# Nanobody design against hypersensitive response-inducing protein

Target, hypersensitive response-inducing protein from leotiomyceta: MKFFMTAVSAAAVASATAVFSVSDFSASCIPHSSQCSYSFGVLQPGTMETTPVQCSKMLTASGTSNLPDVTDGTCENSSRTWTVTRSDAGLVFTVSQQVTPSSFQTGTYTIPADQLAVATQPNAQVESYTGPTSFDLN

Starting nanobody, numbered sequentially along the chain: QVQLVESGGGLVQAGGSLRLSCAASRSVTRILVNGWYRQAPGKQRELVADIFENGIINYADSVKGRFTIARDNAKNTAYLQMNSLKPEDTAVYYCNAFIRLGHYEDLWGQGTQVTVSS

Folding the sequences together gives this model.
């Protein structure tokens, strides 16, 4: 006797908590300028933290008006640091936090290249992030 | 819809002063840069001054030491204080802001005329 099993994959109960939650993420180069801006809030889900730590940086564009790599991102009143690295897949965005004198907690998300658009403005073309403003880092 | 409204232009004698204001018609979530540009007849629009969210300020060489840009974040208003005005400063002055309101927008005001008589 064989039962025909419909393989309903039990969706694994997603008990895994993201390393970080990002909110109000924005990234854009500035029209008529050589500068670009990154800004976001970040919090550690599953903790008592309820107010996102604010992180930002304004820096010189890559090439003519492309979002640059960030190697030294910092956050307000926090030990969290962040980086952005351009790759073929998009922008690899990482947040790290020191949890002991010798260990770090790191979360990563690759911003897809198709969410990076060149906005056409009169006399200015600049790269901007056009995707969701909230996402997780794992 | 956000609009930028300039005020404070007019006619002034050389050596005089004017203060331009640029106010957003409603609150915006975030302004990354405010700028003042000017365009004289038959010329291209040129940057006069801008002020970035992080406090960086740039001036055109022709106005350094005479003009001062400032922001009042509580009022979403940018100001251009223009001192020691010269006939060469005669132009239409445009306010610019690059803002985030769900998405990014590069906004321009309608312009205000500044005329400096000798």
């Amino acid at each position: 006797m064989k039962f025909f099993m419909t393989a309903v994959s039990a969706a694994a109960v997603a008990s895994a908590t993201a390393v970080f939650s990002v909110s109000d993420f924005s990234a854009s180069c500035i029209p008529h300028s050589s500068q670009c801006s990154y800004s976001f809030g970040v919090l550690q889900p599953g903790t008592m933290e309820t107010t996102p730590v604010q992180c930002s940086k304004m820096l010189t564009a890559s090439g003519t008006s492309n979002l640059p790599d960030v190697t030294d991102g910092t956050c307000e009143n926090s030990s969290r640091t962040w980086t952005v690295t351009r790759s073929d897949a998009g922008l690899v965005f990482t947040v790290s936090q020191q949890v002991t004198p010798s260990s770090f907690q790191t979360g990563t998300y690759t911003i897809p290249a198709d969410q990076l658009a060149v906005a056409t403005q009169p006399n200015a073309q600049v790269e901007s992030y056009t995707g969701p403003t909230s996402f997780d880092l794992n | 819809q956000v609009q930028l409204v300039e005020s404070g232009g007019g006619l002034v004698q050389a050596g005089g002063s004017l203060r331009l204001s640029c106010a957003a018609s409603r609150s915006v979530t975030r302004i990354l840069v405010n700028g003042w540009y000017r365009q004289a007849p038959g010329k291209q629009r040129e940057l006069v001054a801008d002020i970035f969210e992080n406090g960086i300020i740039n001036y055109a060489d022709s106005v350094k030491g005479r003009f001062t840009i400032a922001r009042d974040n509580a009022k979403n208003t940018a100001y251009l204080q223009m001192n020691s005005l010269k006939p060469e400063d005669t132009a239409v002055y445009y306010c610019n802001a690059f803002i985030r309101l769900g998405h990014y927008e590069d906004l321009w005001g309608q312009g205000t005329q500044v005329t400096v008589s000798s």

All structures and binding effects described here are computed predictions, not measurements.

## Trial 1: D106E

The predicted effect of D106E on binding is strongly detrimental. In the parent sequence, Asp106 of CDR3 hydrogen bonds to target His32 and rests against Pro31 and Gln121. With glutamate, no reliable complex emerges. The charge is unchanged, so the extra methylene probably pushes the carboxylate out of position.

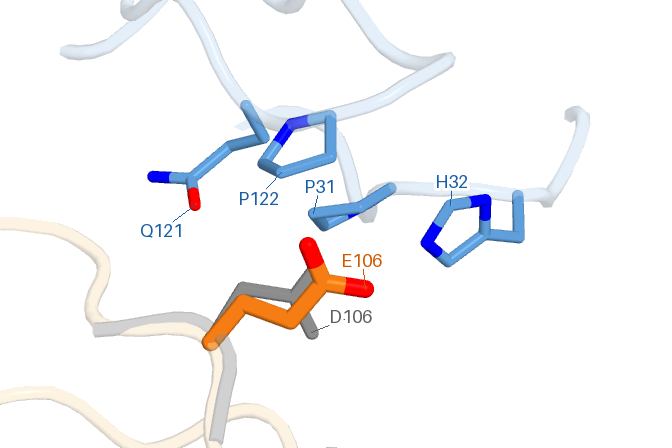
D106E, overlaid on the parent pose near target Pro31, His32 and Gln121, with the old side chain gray, the new one orange and target residues blue. Only one of the repeated predictions is pictured each time, with dashes for its possible hydrogen bonds; a bond that most other predictions lack is treated as absent in the text.

## Trial 2: D106L

Applied to the parent sequence, D106L is predicted to disfavor binding heavily. Leucine branches at the same point as aspartate, but its side chain cannot hydrogen bond to target His32. The binder has no dependable pose, suggesting that a similar shape is insufficient without the polar group.

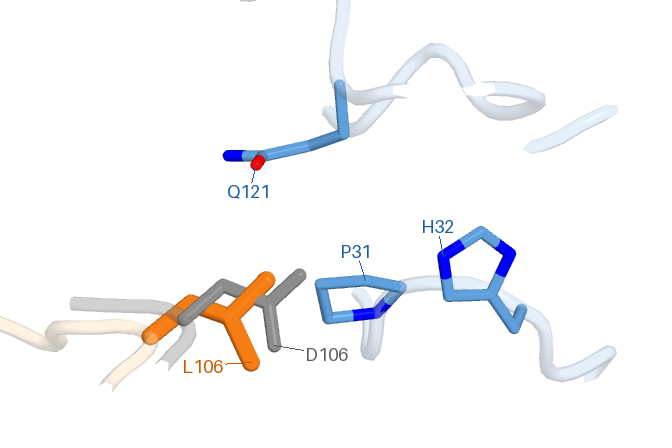
D106L beside target Pro31, His32 and Gln121.

## Trial 3: D106H

Should D106H be made, recognition of the target is expected to deteriorate sharply. Histidine can form hydrogen bonds, but it brings a bulkier ring and no negative charge to target His32, and its placement is uncertain. This site seems to need both the short reach and the carboxylate of aspartate.

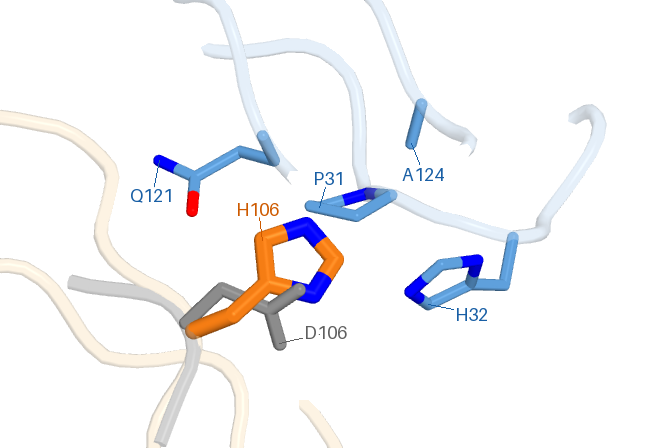
D106H, overlaid on the parent pose near target Pro31, His32, Gln121 and Ala124.

## Trial 4: Y104L

The Y104L variant of the binder loses predicted affinity. Tyr104 in CDR3 lies against the target's strand residues Ser28 and Ser128 and hydrogen bonds to the backbone of Ala27. The leucine variant cannot be placed with confidence. A flat ring may cover these small residues better than a branched aliphatic group, although this edit removes both ring and hydroxyl.

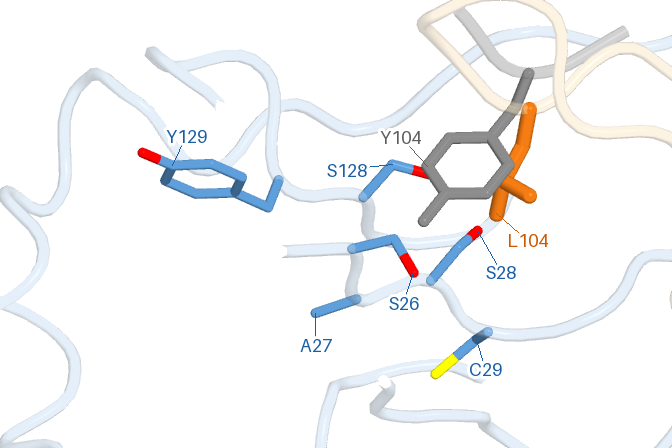
Y104L, overlaid on the parent pose near target Ala27, Ser28 and Ser128.

## Trial 5: F52E

The computed effect of F52E on binding is highly unfavorable. Phe52 in CDR2 sits on a hydrophobic patch formed by target Ile30 and Met58. Glutamate yields no trustworthy pose, plausibly because it trades that nonpolar contact for a charge that is costly to bury.

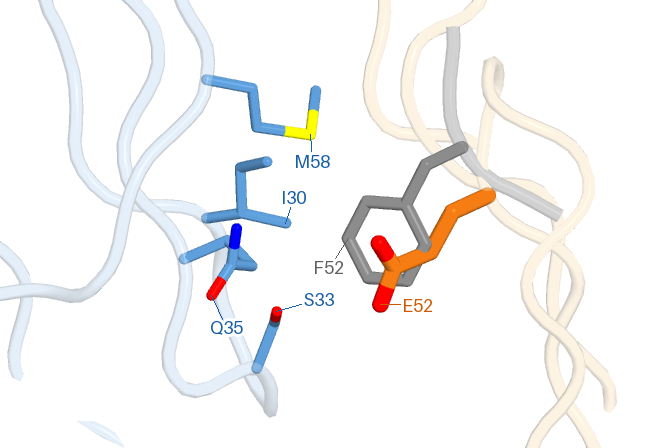
F52E beside target Ile30 and Met58.

## Trial 6: F52S

In the parent sequence, F52S is predicted to work strongly against binding. Serine is uncharged, but probably too small and polar to cover target Ile30 and Met58 as phenylalanine does, and the pose is again unresolved. Both replacements point to a need for a large nonpolar surface here.

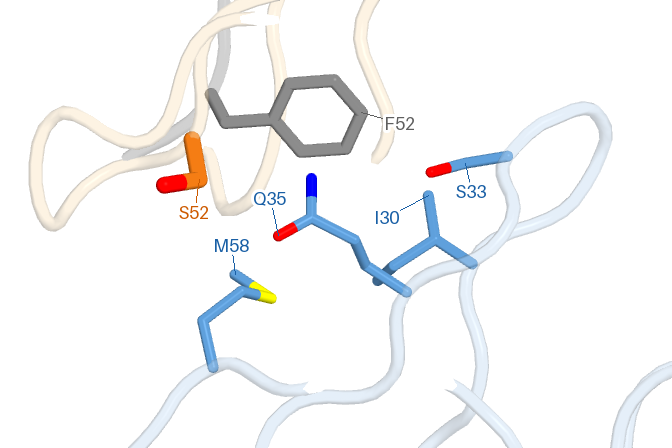
F52S beside target Ile30, Ser33, Gln35 and Met58.

## Trial 7: E53F

With E53F, modelled recognition of the target deteriorates. Glu53 in CDR2 only grazes target Ser37, and the phenylalanine variant has no well-defined pose. So faint a contact does not explain the loss, though a largely exposed position may suit a charged side chain better.

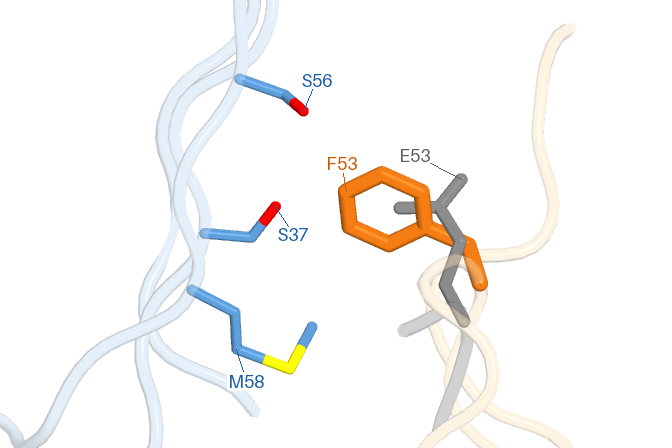
E53F near target Ser37, Ser56 and Met58.

## Trial 8: L32T

The L32T variant is predicted to lose much of its affinity. Leu32 in CDR1 presses on target Ile30, as do the binder's Val33 and Phe52. Threonine is shorter and carries a hydroxyl, which likely disrupts this hydrophobic cluster, and no convincing complex is found.

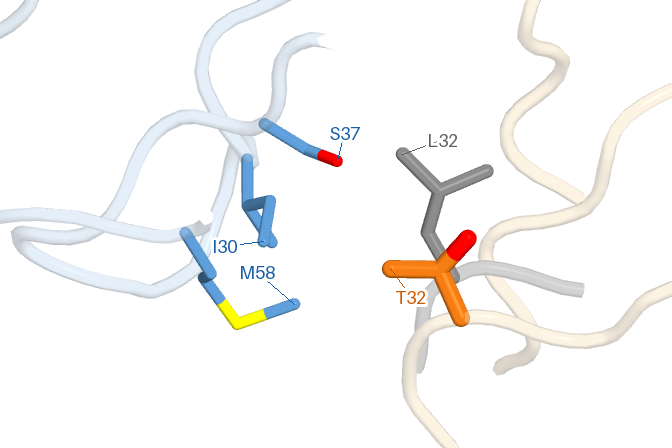
L32T near target Ile30, Ser37 and Met58.

## Trial 9: F98Y

The predicted effect of F98Y on binding is favorable. Phe98 in CDR3 lies across target Ser28, Ile30 and Pro31. Tyrosine keeps the contacts with Ile30 and Pro31 and forms a hydrogen bond to Ser28. The gain probably comes from giving that serine a polar partner while preserving the ring. F98Y is carried into the parent sequence.

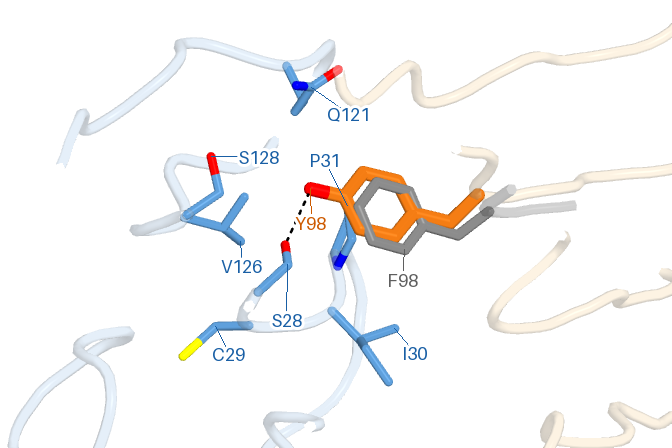
F98Y beside target Ser28, Ile30 and Pro31.

## Trial 10: N96T

Applied to the new parent sequence, N96T strongly disfavors binding in the prediction. Asn96, at the base of CDR3, only brushes target His32, yet threonine leaves the binder without a reliable pose. That contact hardly accounts for the result. Asparagine may help support the loop in a way that β-branched threonine cannot.

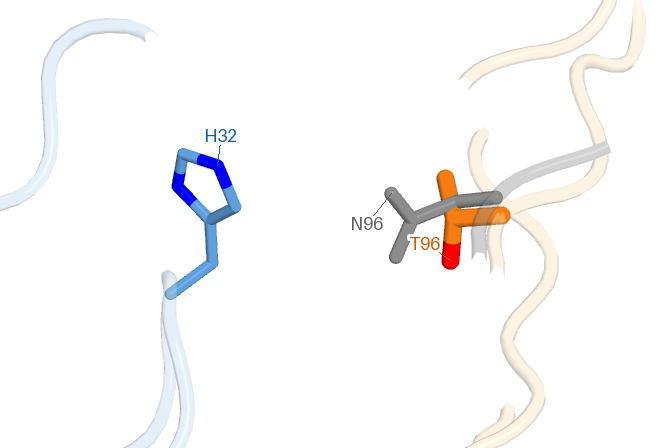
N96T near target His32.

## Trial 11: R100Y

Should R100Y be made, recognition of the target is expected to improve. Arg100 in CDR3 hydrogen bonds to the backbone of target Phe25, whereas tyrosine gives up that bond and makes only a glancing contact with Thr133. These contacts do not explain the gain, but they suggest that the arginine bond is dispensable. R100Y joins F98Y in the parent sequence.

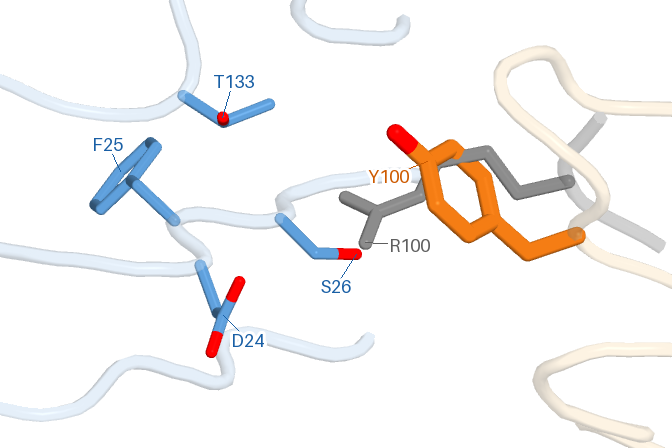
R100Y near target Phe25, Ser26 and Thr133.

## Trial 12: D106H

The D106H variant, now built on the F98Y/R100Y parent sequence, loses predicted affinity by a wide margin. Asp106 still bonds to target His32 and touches Pro31 and Gln121 in this background, and histidine again gives no credible pose. The two new tyrosines do not appear to relax the need for aspartate.

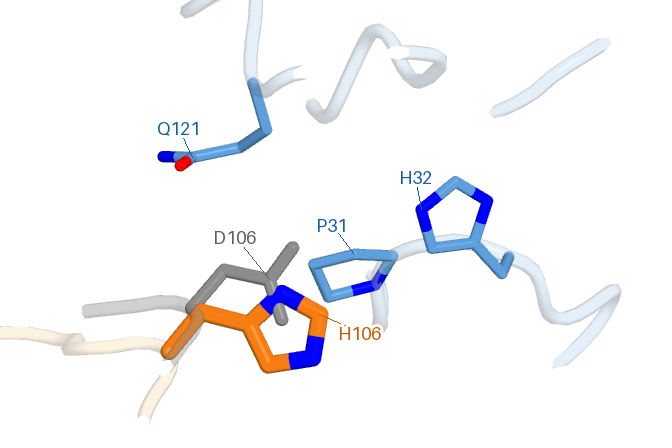
D106H in the F98Y/R100Y background, beside target Pro31, His32 and Gln121.

## Trial 13: Y104N

The modelled effect of Y104N on binding is severely detrimental. Tyr104 now hydrogen bonds to target Ser26 as well as the Ala27 backbone, while covering Ser28 and Ser128. Asparagine makes neither bond and scarcely reaches Ala27, Ser28 and Ser128. The binder's Tyr100 gains contact with Ser26, but this does not compensate. As with leucine, the missing ring is a likely cause.

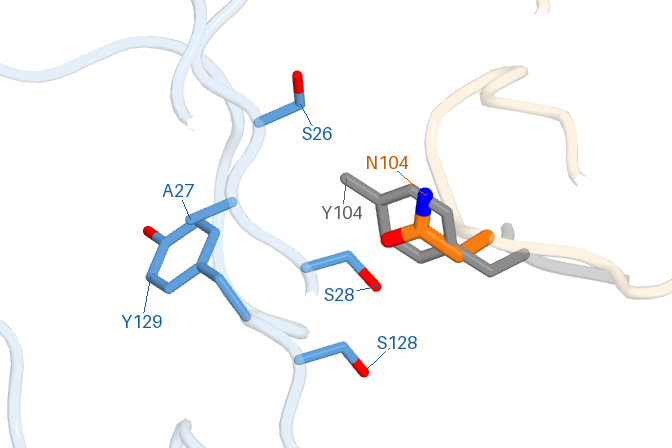
Y104N beside target Ser26, Ala27, Ser28 and Ser128.

## Trial 14: N54D

Applied to the parent sequence, N54D is predicted to be roughly binding-neutral. Asn54 in CDR2 leans on target Met58, and aspartate does the same. The two are nearly identical in shape, so this contact seems indifferent to the added charge. The parent sequence keeps Asn54.

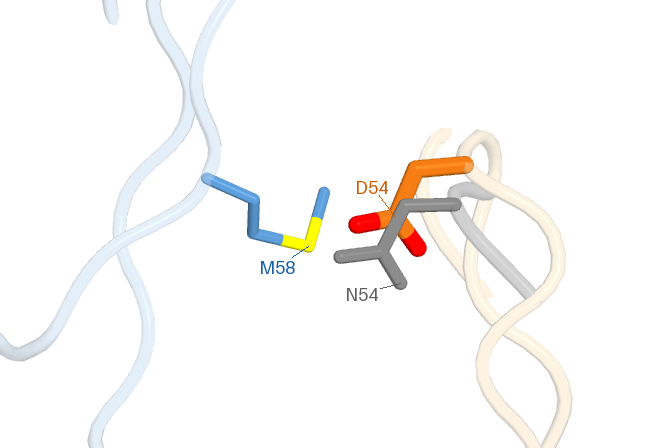
N54D beside target Met58.

## Trial 15: Y104F

If Y104F is made, predicted recognition of the target improves. Without the hydroxyl, the hydrogen bonds to target Ser26 and the Ala27 backbone disappear, but the ring lies against Ser26, Ala27, Ser28 and Ser128. The binder's Tyr100 also settles onto Ser26, though that occurs with Y104N too and cannot alone explain the gain.

Taken with the leucine and asparagine results, this suggests that the aromatic ring is what matters. The hydroxyl's bonds may not repay the cost of stripping water from it. Y104F enters the parent sequence.

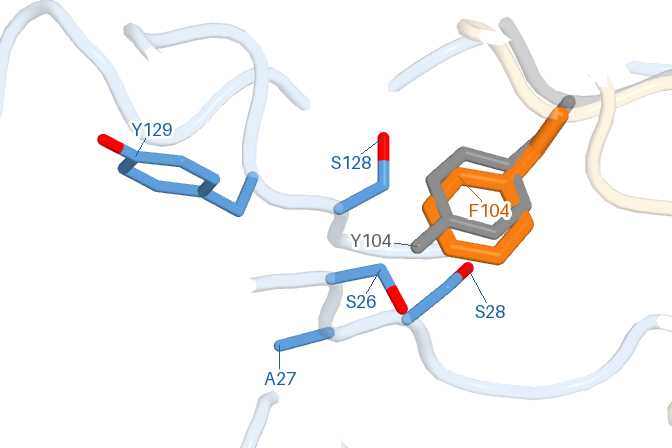
Y104F beside target Ser26, Ala27, Ser28 and Ser128.

## Trial 16: Y98Q

The Y98Q variant suffers a large loss of computed affinity. Tyr98 hydrogen bonds to target Ser28 and contacts Ser28, Ile30 and Pro31. Glutamine could in principle supply a hydrogen bond, but it has no ring, and no stable pose is identified. Since phenylalanine also supports a pose here, the ring appears to be the foundation and the hydroxyl a refinement.

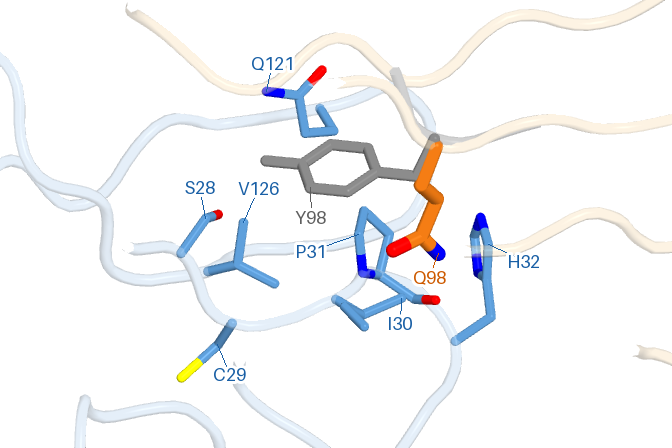
Y98Q, overlaid on the parent pose near target Ser28, Ile30 and Pro31.

## Trial 17: E105A

The predicted effect of E105A on binding is essentially neutral. Although it lies between two interface residues in CDR3, position 105 makes no persistent contact with the target as either glutamate or alanine, which probably explains the tolerance. The parent sequence keeps Glu105.

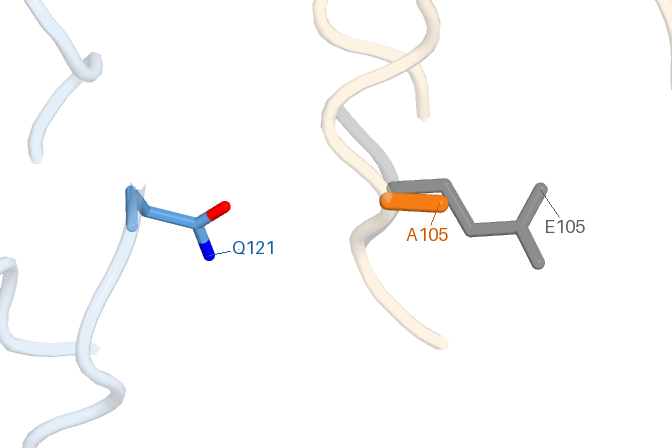
E105A near target Gln121.

## Final design

The best design is F98Y/R100Y/Y104F, with all three edits in CDR3. It is predicted to bind far better than the starting nanobody, and its interface is modelled with confidence.

Final sequence: QVQLVESGGGLVQAGGSLRLSCAASRSVTRILVNGWYRQAPGKQRELVADIFENGIINYADSVKGRFTIARDNAKNTAYLQMNSLKPEDTAVYYCNAYIYLGHFEDLWGQGTQVTVSS

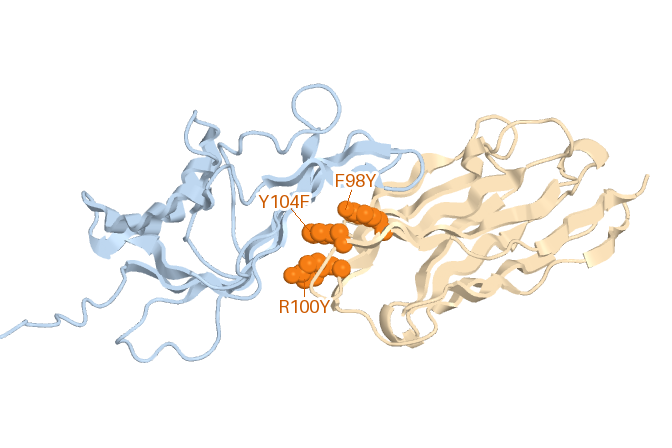
The whole final complex, with the target pale blue, the binder pale orange and the F98Y/R100Y/Y104F side chains as orange spheres.

## What the target wants from a binder

The predictions favor aromatic rings over the small residues of the target's strands. The binder's Phe104 covers Ser26, Ala27, Ser28 and Ser128, and does better without a hydroxyl. Position 98 does better with one, as tyrosine bonds to Ser28 while resting on Ile30 and Pro31. At position 100, tyrosine is preferred to arginine and ends up against Ser26, though the reason for its benefit is unclear.

Around target Ile30 and Met58, the predictions favor hydrophobic side chains: the binder's Leu32 and Phe52, with the untested Val33 alongside. At target His32 they favor the short carboxylate of Asp106. The binder's framework Trp108 also contacts His32, and its Arg30 bonds to target Ser26 and Ser37, but neither is varied here.

The changes to avoid, by these predictions, are removing the ring at binder position 98 or 104, putting polar residues at 32 or 52, and replacing Asp106, even with glutamate. Glu53 and Asn96 are also best kept despite their faint contacts. Aspartate at 54 and alanine at 105 are tolerated, with no clear predicted gain.